Substitutions in a nanobody against CID domain-containing protein 1

The target is the CID domain of Caenorhabditis elegans CID domain-containing protein 1: MADFTEQTLRQKLTNLSNHPSSIQTTSAWLLQNHSNRELIIRVWLKTVKKETHGSKIVNLLYVANDVSQNARKTCPQFKDEFFPAIESSFRHAIELKNAKEVEHAIGKLINVWKDRQIFTPSQCKRLHEVHQQVK

The starting nanobody, numbered sequentially rather than by an antibody scheme: QLQLVESGGGLVQAGGSLRLSCTASGSTYYMGWFRQGPGKEREFVASINVDLDVTYYADSVKGRFTISRDNAKNTLYLQMNSLKSEDTAVYYCAAKAPGEYDPDYQHWGKGTRVTVSS

Modelled complex:
Amino acid sequence: MADFTEQTLRQKLTNLSNHPSSIQTTSAWLLQNHSNRELIIRVWLKTVKKETHGSKIVNLLYVANDVSQNARKTCPQFKDEFFPAIESSFRHAIELKNAKEVEHAIGKLINVWKDRQIFTPSQCKRLHEVHQQVK
Amino acid sequence: QLQLVESGGGLVQAGGSLRLSCTASGSTYYMGWFRQGPGKEREFVASINVDLDVTYYADSVKGRFTISRDNAKNTLYLQMNSLKSEDTAVYYCAAKAPGEYDPDYQHWGKGTRVTVSS
Repeated sequence: MADFTEQTLRQKLTNLSNHPSSIQTTSAWLLQNHSNRELIIRVWLKTVKKETHGSKIVNLLYVANDVSQNARKTCPQFKDEFFPAIESSFRHAIELKNAKEVEHAIGKLINVWKDRQIFTPSQCKRLHEVHQQVK
Repeated sequence: QLQLVESGGGLVQAGGSLRLSCTASGSTYYMGWFRQGPGKEREFVASINVDLDVTYYADSVKGRFTISRDNAKNTLYLQMNSLKSEDTAVYYCAAKAPGEYDPDYQHWGKGTRVTVSS
């Protein structure tokens, strides 16, 4: 994979597919570059907010999940700093029309993060409340 | 330390079916099947994200193979239908434990042989 640049970051996030190598390779590359986590999180959120296709938003959420779950040993700050952007992405996603795929993925992720203790009970409650606003 | 034990390989006629199993000794995050045919490099067959139940397949097996998992038994399955001679290979179970983010899988079984005869 290429050296870390903002341009390469945007390309990887924009070109995500649902193929396991795409998600896993992208998340590994982000974790290897955890010193740039502030930029990563900012560009990730911007990419989510620009995206109109539900399946591509789900791919971005799955990358955030991989990073958050796998950062615990290497860079727990990455996980903690990602949370506000994840919450913002959920608020964006519930405003999208015909986004049942995204709504379903969000519900699954909240349950996984609670069960795996990735985020605190209060953090998971905040995400659940956002998810409950979808109707 | 994560150990993976495959079973279910054997000899089968073209057009037949087999089901492979792989039991894991500990927690997993991703699990998958790879195979290595005679004179070929090891190739991806199928994978599953354990938490999300999201599955992925190599194009060569889509529609014929189904990956699934029994969480209670910590066991991964590969249902192989409509088998072809090119499916002849040693099939390997592979896994990533939670917290392992290397793109390459770090835990591998010994493999189970599948031979498809014409």

Every structure and every effect on binding described here is computed, not measured.

1. The first mutant changes the binder's Ala97 to Leu. The alanine has no lasting contact with the target. Where this substitution is made, predicted affinity is about preserved. Leucine finds no steady partner either, while elsewhere the binder's Lys96 settles against target Gln24 and its Tyr30 loses a hydrogen bond to target Asp66. The larger side chain seems to add nothing useful, and the starting design remains the best design so far.

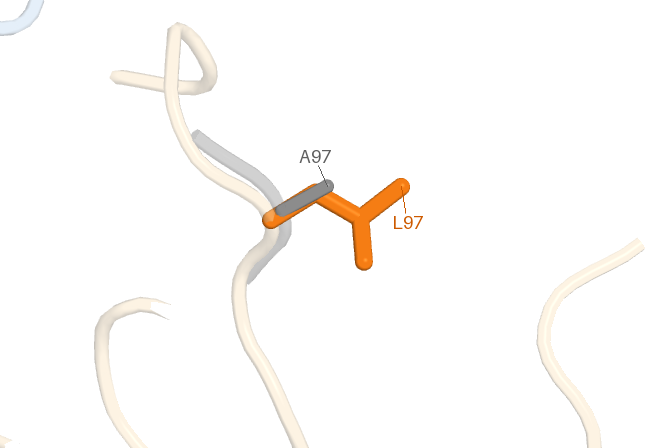
Ala97 to Leu, with the old side chain in gray and the new in orange; target residues, blue in close-ups, are too distant to appear here. The close-ups each come from a single predicted structure, whose polar contacts are dashed; a bond that most other predictions lack is treated as absent in the text.

2. The Tyr105 to Phe mutant is built from the starting design, in which the tyrosine only grazes target Gln24. It is predicted to be the weaker binder. Phenylalanine grazes Gln24 too, so the local contacts do not explain the loss. Farther off, some packing is gained, but binder Thr28 loses its backbone hydrogen bond to target Arg116 and binder Tyr29 stops packing against target Asp66. Tyr105 stays.

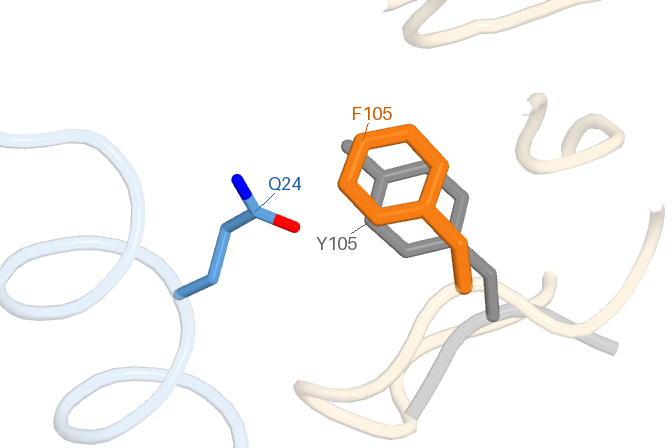
Tyr105 to Phe, shown with target Gln24.

3. Binder Tyr29, here changed to Phe, hydrogen-bonds to target Asn65 and Asp66 and lies against Asp66 and Gln69. The change slightly helps predicted binding. Without the hydroxyl those hydrogen bonds are gone, and the ring rests along the target helix on Asp66, Gln69 and Asn70. The packing is probably what counts, since a hydroxyl at an interface must give up water and its new bonds do not always repay that cost. Phe29 is carried forward.

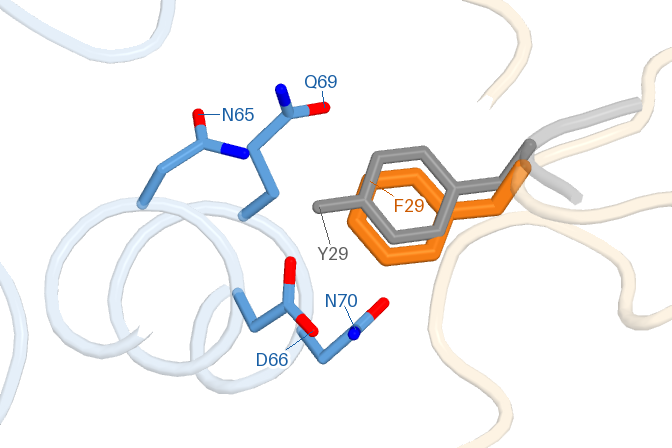
Tyr29 to Phe, with target Asn65, Asp66, Gln69 and Asn70.

4. Phe29 to Gln replaces that ring, lying on target Asp66, Gln69 and Asn70, with a flexible amide. This mutant is expected to bind about as strongly as the best design so far. Glutamine gives up the packing and makes a hydrogen bond to Asn70, apparently a fair exchange, so an aromatic ring is not the only way to engage this helix. With nothing gained, Phe29 is retained.

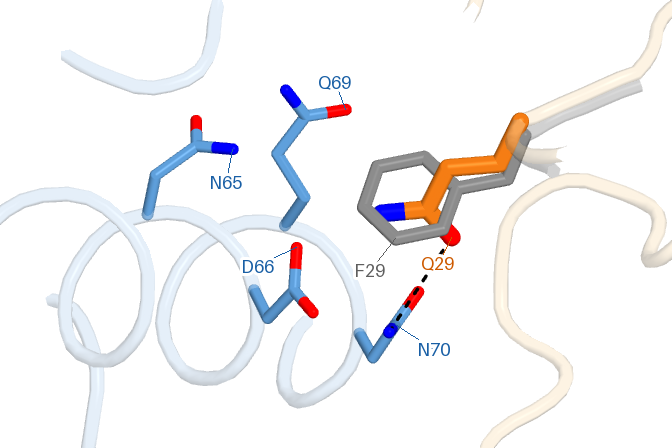
Phe29 to Gln, with target Asn65, Asp66, Gln69 and Asn70.

5. The next substitution is Glu100 to His, at a binder residue that only brushes target Asn70. In the model, it lowers affinity. Histidine packs against target Lys73, and its neighbour in the binder, Tyr101, gains hydrogen bonds to target His34 and the Leu31 backbone. However, binder Gly99 loses its backbone hydrogen bond to Asn70, and binder Pro103 leaves target Ala28. The loop seems to settle differently, trading away contacts worth more than the new ones. Glu100 is kept.

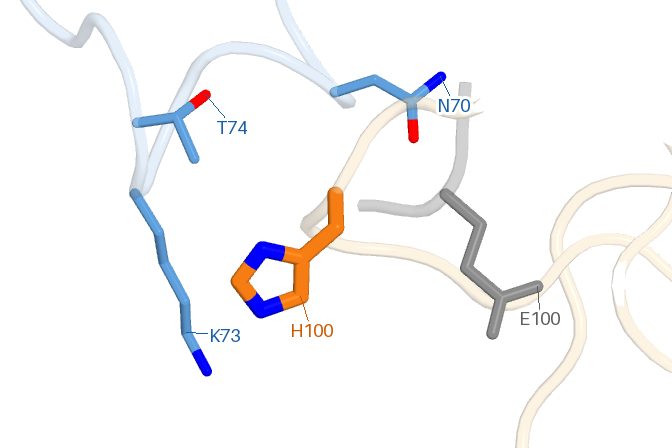
Glu100 to His, alongside target Asn70, Lys73 and Thr74.

6. Tyr56 to Ser removes a large binder ring that rests on target Pro20. With serine in place, computed affinity is essentially preserved. The small side chain still reaches Pro20, and there are gains elsewhere, including a hydrogen bond from binder Ser47 to target Gln24. Either the ring contributes little at this stage or those gains offset its removal. The best design so far keeps Tyr56.

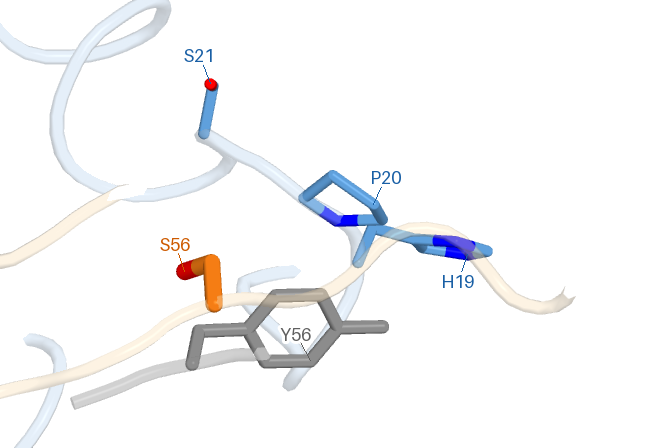
Tyr56 to Ser, with target His19, Pro20 and Ser21.

7. The Tyr30 to Leu mutant is built from the best design so far, where the tyrosine packs against target Gln24 and Asp66 and hydrogen-bonds to Asp66. It is predicted to be by far the weaker binder. The nanobody can no longer be placed reliably on the target, so there are no new contacts to read. Tyr30 spans two helical segments of the target, and leucine, shorter and without a hydroxyl, presumably cannot. Tyr30 stays.

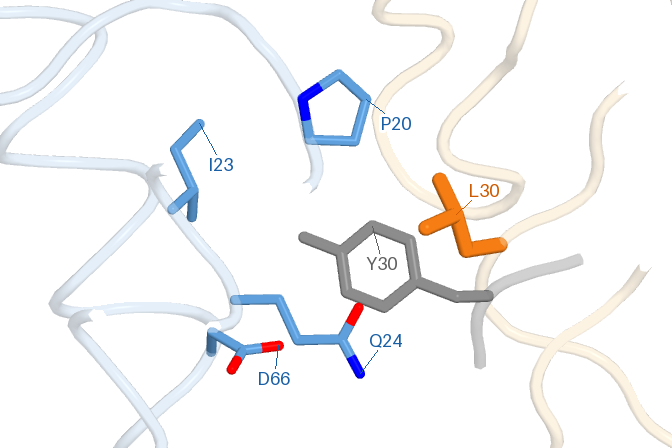
Tyr30 to Leu, with target Pro20, Ile23, Gln24 and Asp66.

8. Asp51 to Met alters a binder residue that forms a salt bridge with target Arg116, hydrogen-bonds to Gln69 and packs against Val112. The change badly hurts predicted binding, and no trustworthy arrangement of the complex emerges. Methionine could in principle cover a valine, but it has no charge for the arginine and is a poor partner for the glutamine amide. This suggests that the carboxylate anchors the interface, and Asp51 is kept.

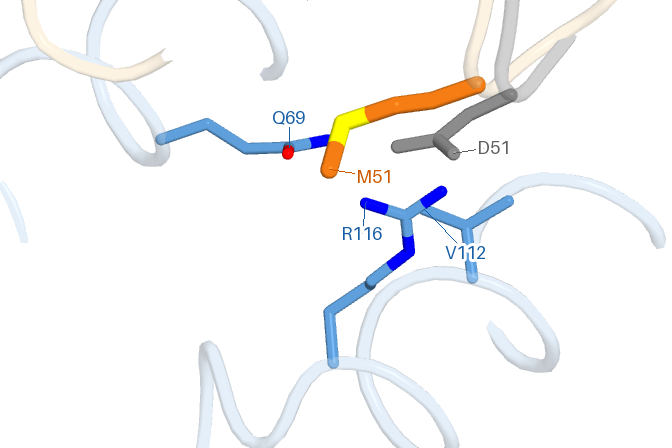
Asp51 to Met, with target Gln69, Val112 and Arg116.

9. Binder Tyr101, now changed to Ile, sits on target Ala28, Leu31 and Gln32. The mutant is expected to bind more strongly. Isoleucine lets go of Ala28, keeps the packing against Leu31 and Gln32, and adds a backbone hydrogen bond to Gln32. A compact aliphatic group suits a leucine neighbour, and it may let the main chain approach this helix more closely than the long ring does. Ile101 joins Phe29 in the best design so far.

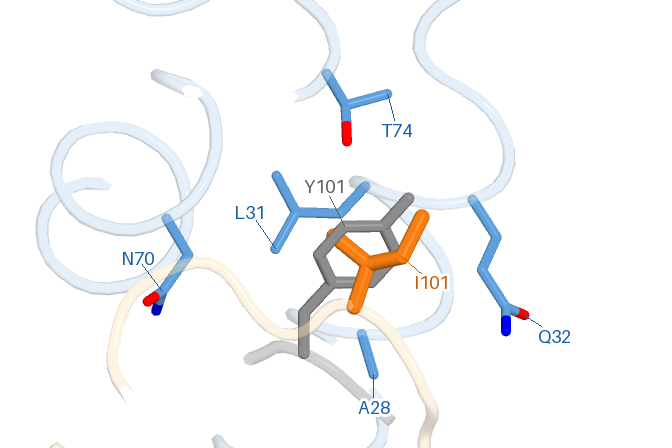
Tyr101 to Ile, with target Ala28, Leu31, Gln32, Asn70 and Thr74.

10. Phe29 to Lys puts a positive charge where the binder's ring covers target Asp66, Gln69 and Asn70. Where this substitution is made, predicted affinity falls steeply. Lysine packs against Gln69 and hydrogen-bonds to it, but it forms no salt bridge with Asp66 and ends up near target Arg72. The backbone hydrogen bonds of binder Gly99 and Ile101 to the target also disappear. Repulsion between like charges probably compounds the loss of the ring, and Phe29 stays.

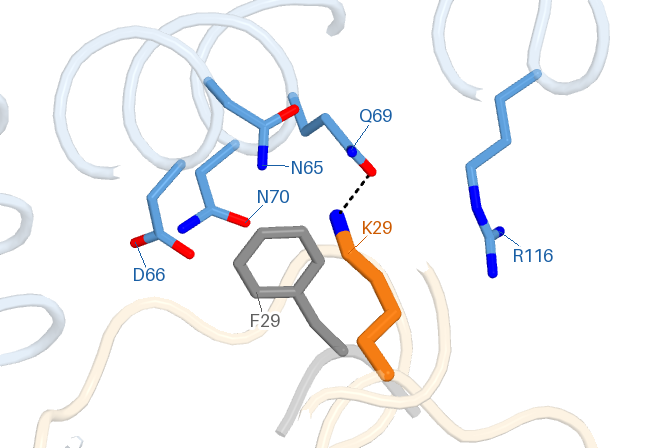
Phe29 to Lys, with target Asn65, Asp66, Gln69, Asn70 and Arg116.

11. The Phe29 to Tyr mutant restores the hydroxyl to the ring lying on target Asp66, Gln69 and Asn70, this time with Ile101 in the binder. It is modelled as the weaker binder. Tyrosine keeps that packing and regains its hydrogen bonds to target Asn65 and Asp66, yet binder Leu52 comes off target Leu109 and Ile101 loses its backbone bond to target Gln32. Satisfying the hydroxyl may pull the nanobody from a better overall fit. As in the earlier comparison of these rings, Phe29 is preferred.

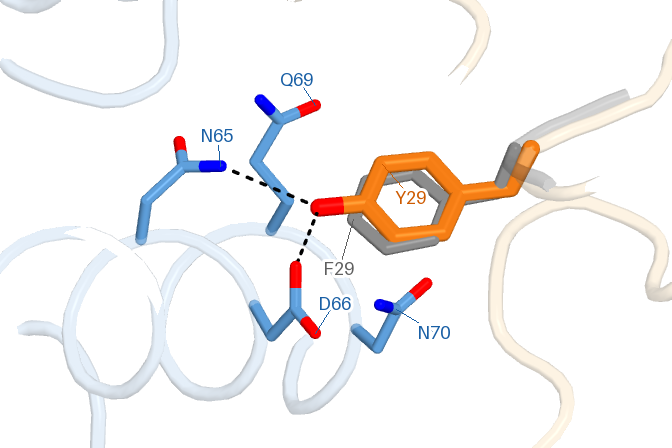
Phe29 to Tyr, with target Asn65, Asp66, Gln69 and Asn70.

12. Asp102 to Ser takes a negative charge from a binder position that only skims target Ala28 and Gln32. The change helps predicted binding. Serine skims the same residues, so the contacts offer no explanation. A small neutral group may be cheaper to hold at the edge of the interface, or may suit the loop's shape, but that is conjecture. Ser102 is carried forward with Phe29 and Ile101.

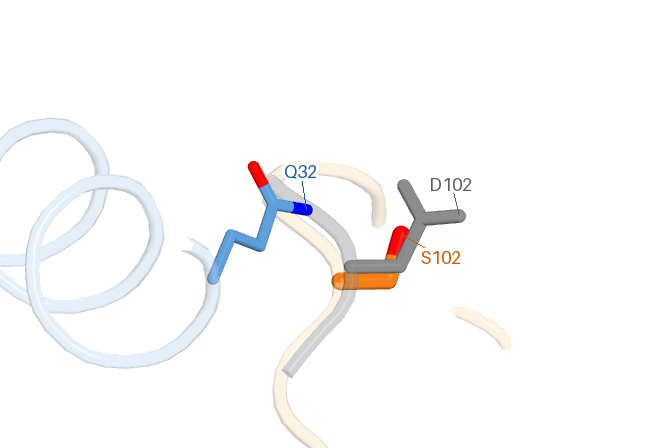
Asp102 to Ser, shown with target Gln32.

13. Tyr105 to Met changes a binder residue that, in the best design so far, now packs against target Gln24 and hydrogen-bonds to it. This mutant is expected to bind less strongly. Methionine hardly reaches Gln24, and the hydrogen bonds from binder Lys96 to Gln24 and from the binder's Ile101 backbone to target Gln32 are lost. Since phenylalanine also falls short here, ring and hydroxyl together may help organize the binder around Gln24. Tyr105 is retained.

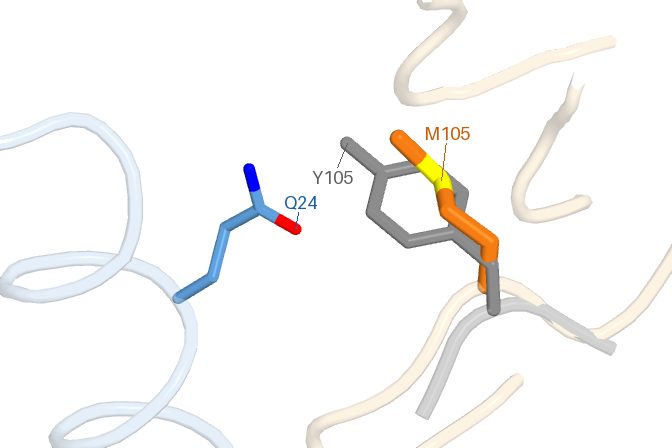
Tyr105 to Met, shown with target Gln24.

14. Gly99 to Leu adds a branched hydrophobic side chain where the binder has only a backbone hydrogen bond to target Asn70. In the model, this lowers affinity sharply. The complex has no dependable structure, so the cause cannot be seen directly. The target is polar and charged here, with Asn70, Arg72 and Lys73 nearby, and leucine might screen polar groups from water without offering them a partner. The substitution is dropped.

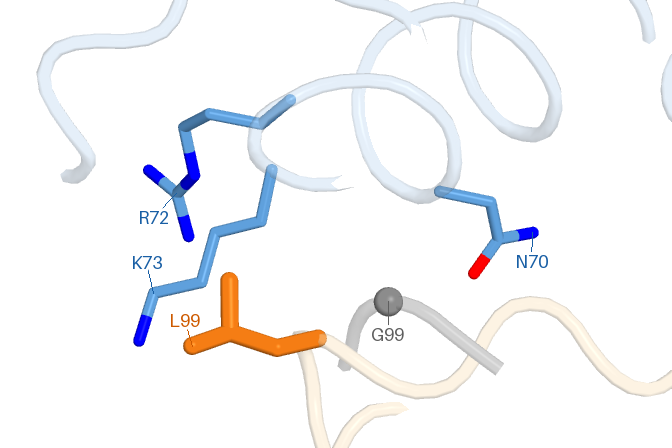
Gly99 to Leu, with target Asn70, Arg72 and Lys73.

15. Ala97 to Leu comes up again, now in a binder carrying Phe29, Ile101 and Ser102, where the alanine makes glancing contact with target Asn70. With leucine in place, predicted affinity slips. The contact with Asn70 stays marginal, and although some packing is gained elsewhere, binder Tyr56 leaves target Pro20. These shifts give no clear cause, but a substitution that is neutral in one background can evidently be costly in another. Ala97 stays.

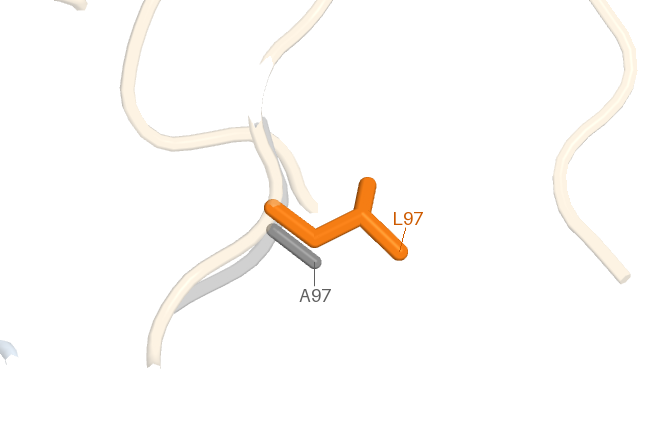
Ala97 to Leu, with no target residue near enough to be drawn.

16. The Gly99 to Gln mutant is built from the best design so far, whose glycine meets the target only through its backbone hydrogen bond to Asn70. It is predicted to be the stronger binder. Glutamine keeps that bond, packs against target Asn70, Arg72 and Lys73, and hydrogen-bonds to the backbone of target Gln69, Arg72 and Lys73. A target helix gives way to a loop here, and such places tend to leave main-chain groups free for an amide to pair with. Leucine's trouble is therefore more likely its chemistry or branching than any need for glycine. Gln99 is carried forward.

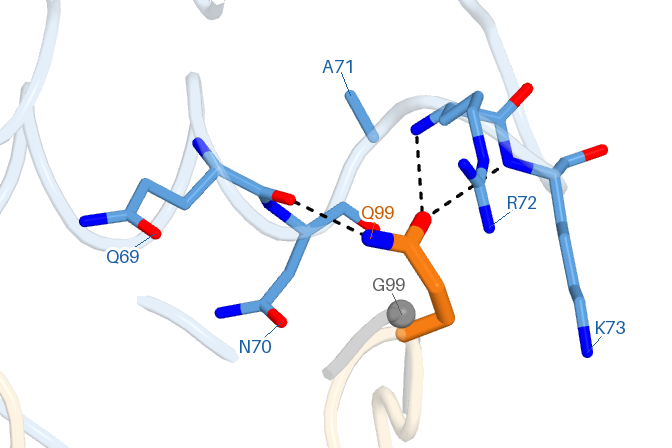
Gly99 to Gln, with target Gln69, Asn70, Ala71, Arg72 and Lys73.

17. Phe29 to Ser puts a small polar group in place of the binder's ring on target Asp66, Gln69 and Asn70. The change greatly hurts modelled binding. Serine holds no steady contact with the target, and the adjacent binder residue, Tyr30, stops packing against Asp66. Because glutamine is tolerated here in an earlier background, polarity alone is unlikely to be the problem; serine seems too short to reach the helix. Phe29 is kept.

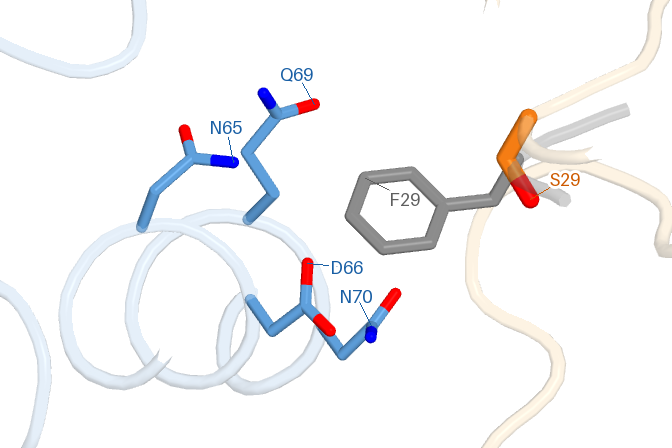
Phe29 to Ser, with target Asn65, Asp66, Gln69 and Asn70.

18. Binder Pro98, changed here to Thr, makes only a faint contact with target Asn70. The mutant is expected to bind far less strongly. Threonine merely brushes target Gln69, Asn70 and Arg116. Binder Ser27 and Thr28 gain hydrogen bonds to Arg116, but binder Phe44 and Tyr56 come away from target Pro20 and Ile23, respectively, and binder Ile101 loses its backbone bond to target Gln32. Proline restricts the main chain, so it probably holds the loop in a shape that seats the rest of the nanobody. Pro98 stays.

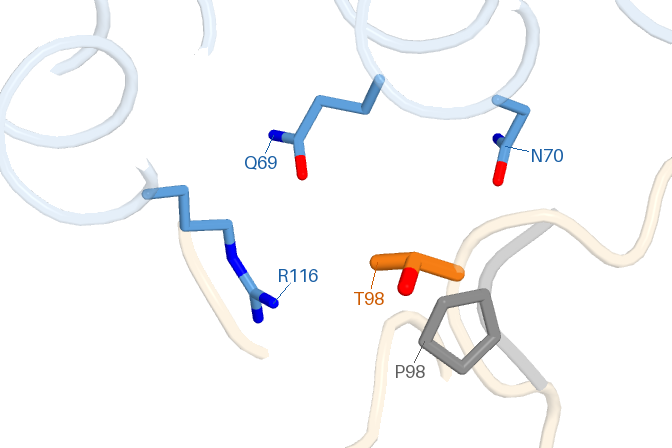
Pro98 to Thr, with target Gln69, Asn70 and Arg116.

The best design overall is mutant 16, which combines Tyr29 to Phe, Gly99 to Gln, Tyr101 to Ile and Asp102 to Ser. It is predicted to bind far better than the starting nanobody, and its interface is modelled with confidence.

Its sequence is: QLQLVESGGGLVQAGGSLRLSCTASGSTFYMGWFRQGPGKEREFVASINVDLDVTYYADSVKGRFTISRDNAKNTLYLQMNSLKSEDTAVYYCAAKAPQEISPDYQHWGKGTRVTVSS

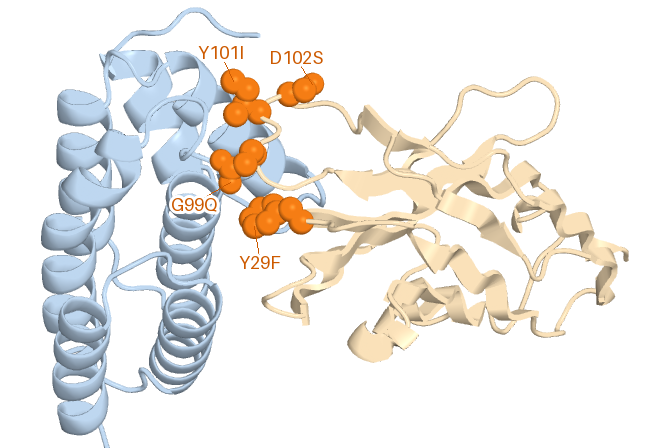
The whole final complex, with the target in pale blue, the binder in pale orange and the side chains that differ from the start as orange spheres.

The predictions favor a binder that closely matches the target helix carrying Asp66, Gln69 and Asn70. Binder position 29 does best with an uncharged side chain long enough to reach it: phenylalanine is preferred to tyrosine, and glutamine does about as well as phenylalanine in the one background tried. Binder Tyr30 links target Gln24 to Asp66, and binder Asp51 supplies a carboxylate for target Arg116 and Gln69. Both look like anchors, although each is tested against only one replacement. At the helix's end, glutamine at binder position 99 is favored, probably because its amide pairs with the target backbone.

Along the target helix carrying Gln24, Leu31 and Gln32, the predictions favor a compact hydrophobic isoleucine at binder position 101, serine over aspartate at 102, and tyrosine at 105. They also favor keeping the binder's Ala97, Glu100 and especially Pro98, which scarcely touch the target but may shape the loop. The substitutions to avoid, on these predictions, are a positive charge or a very short side chain at binder position 29, a nonpolar replacement at 30, 51 or 99, and loss of the proline at 98.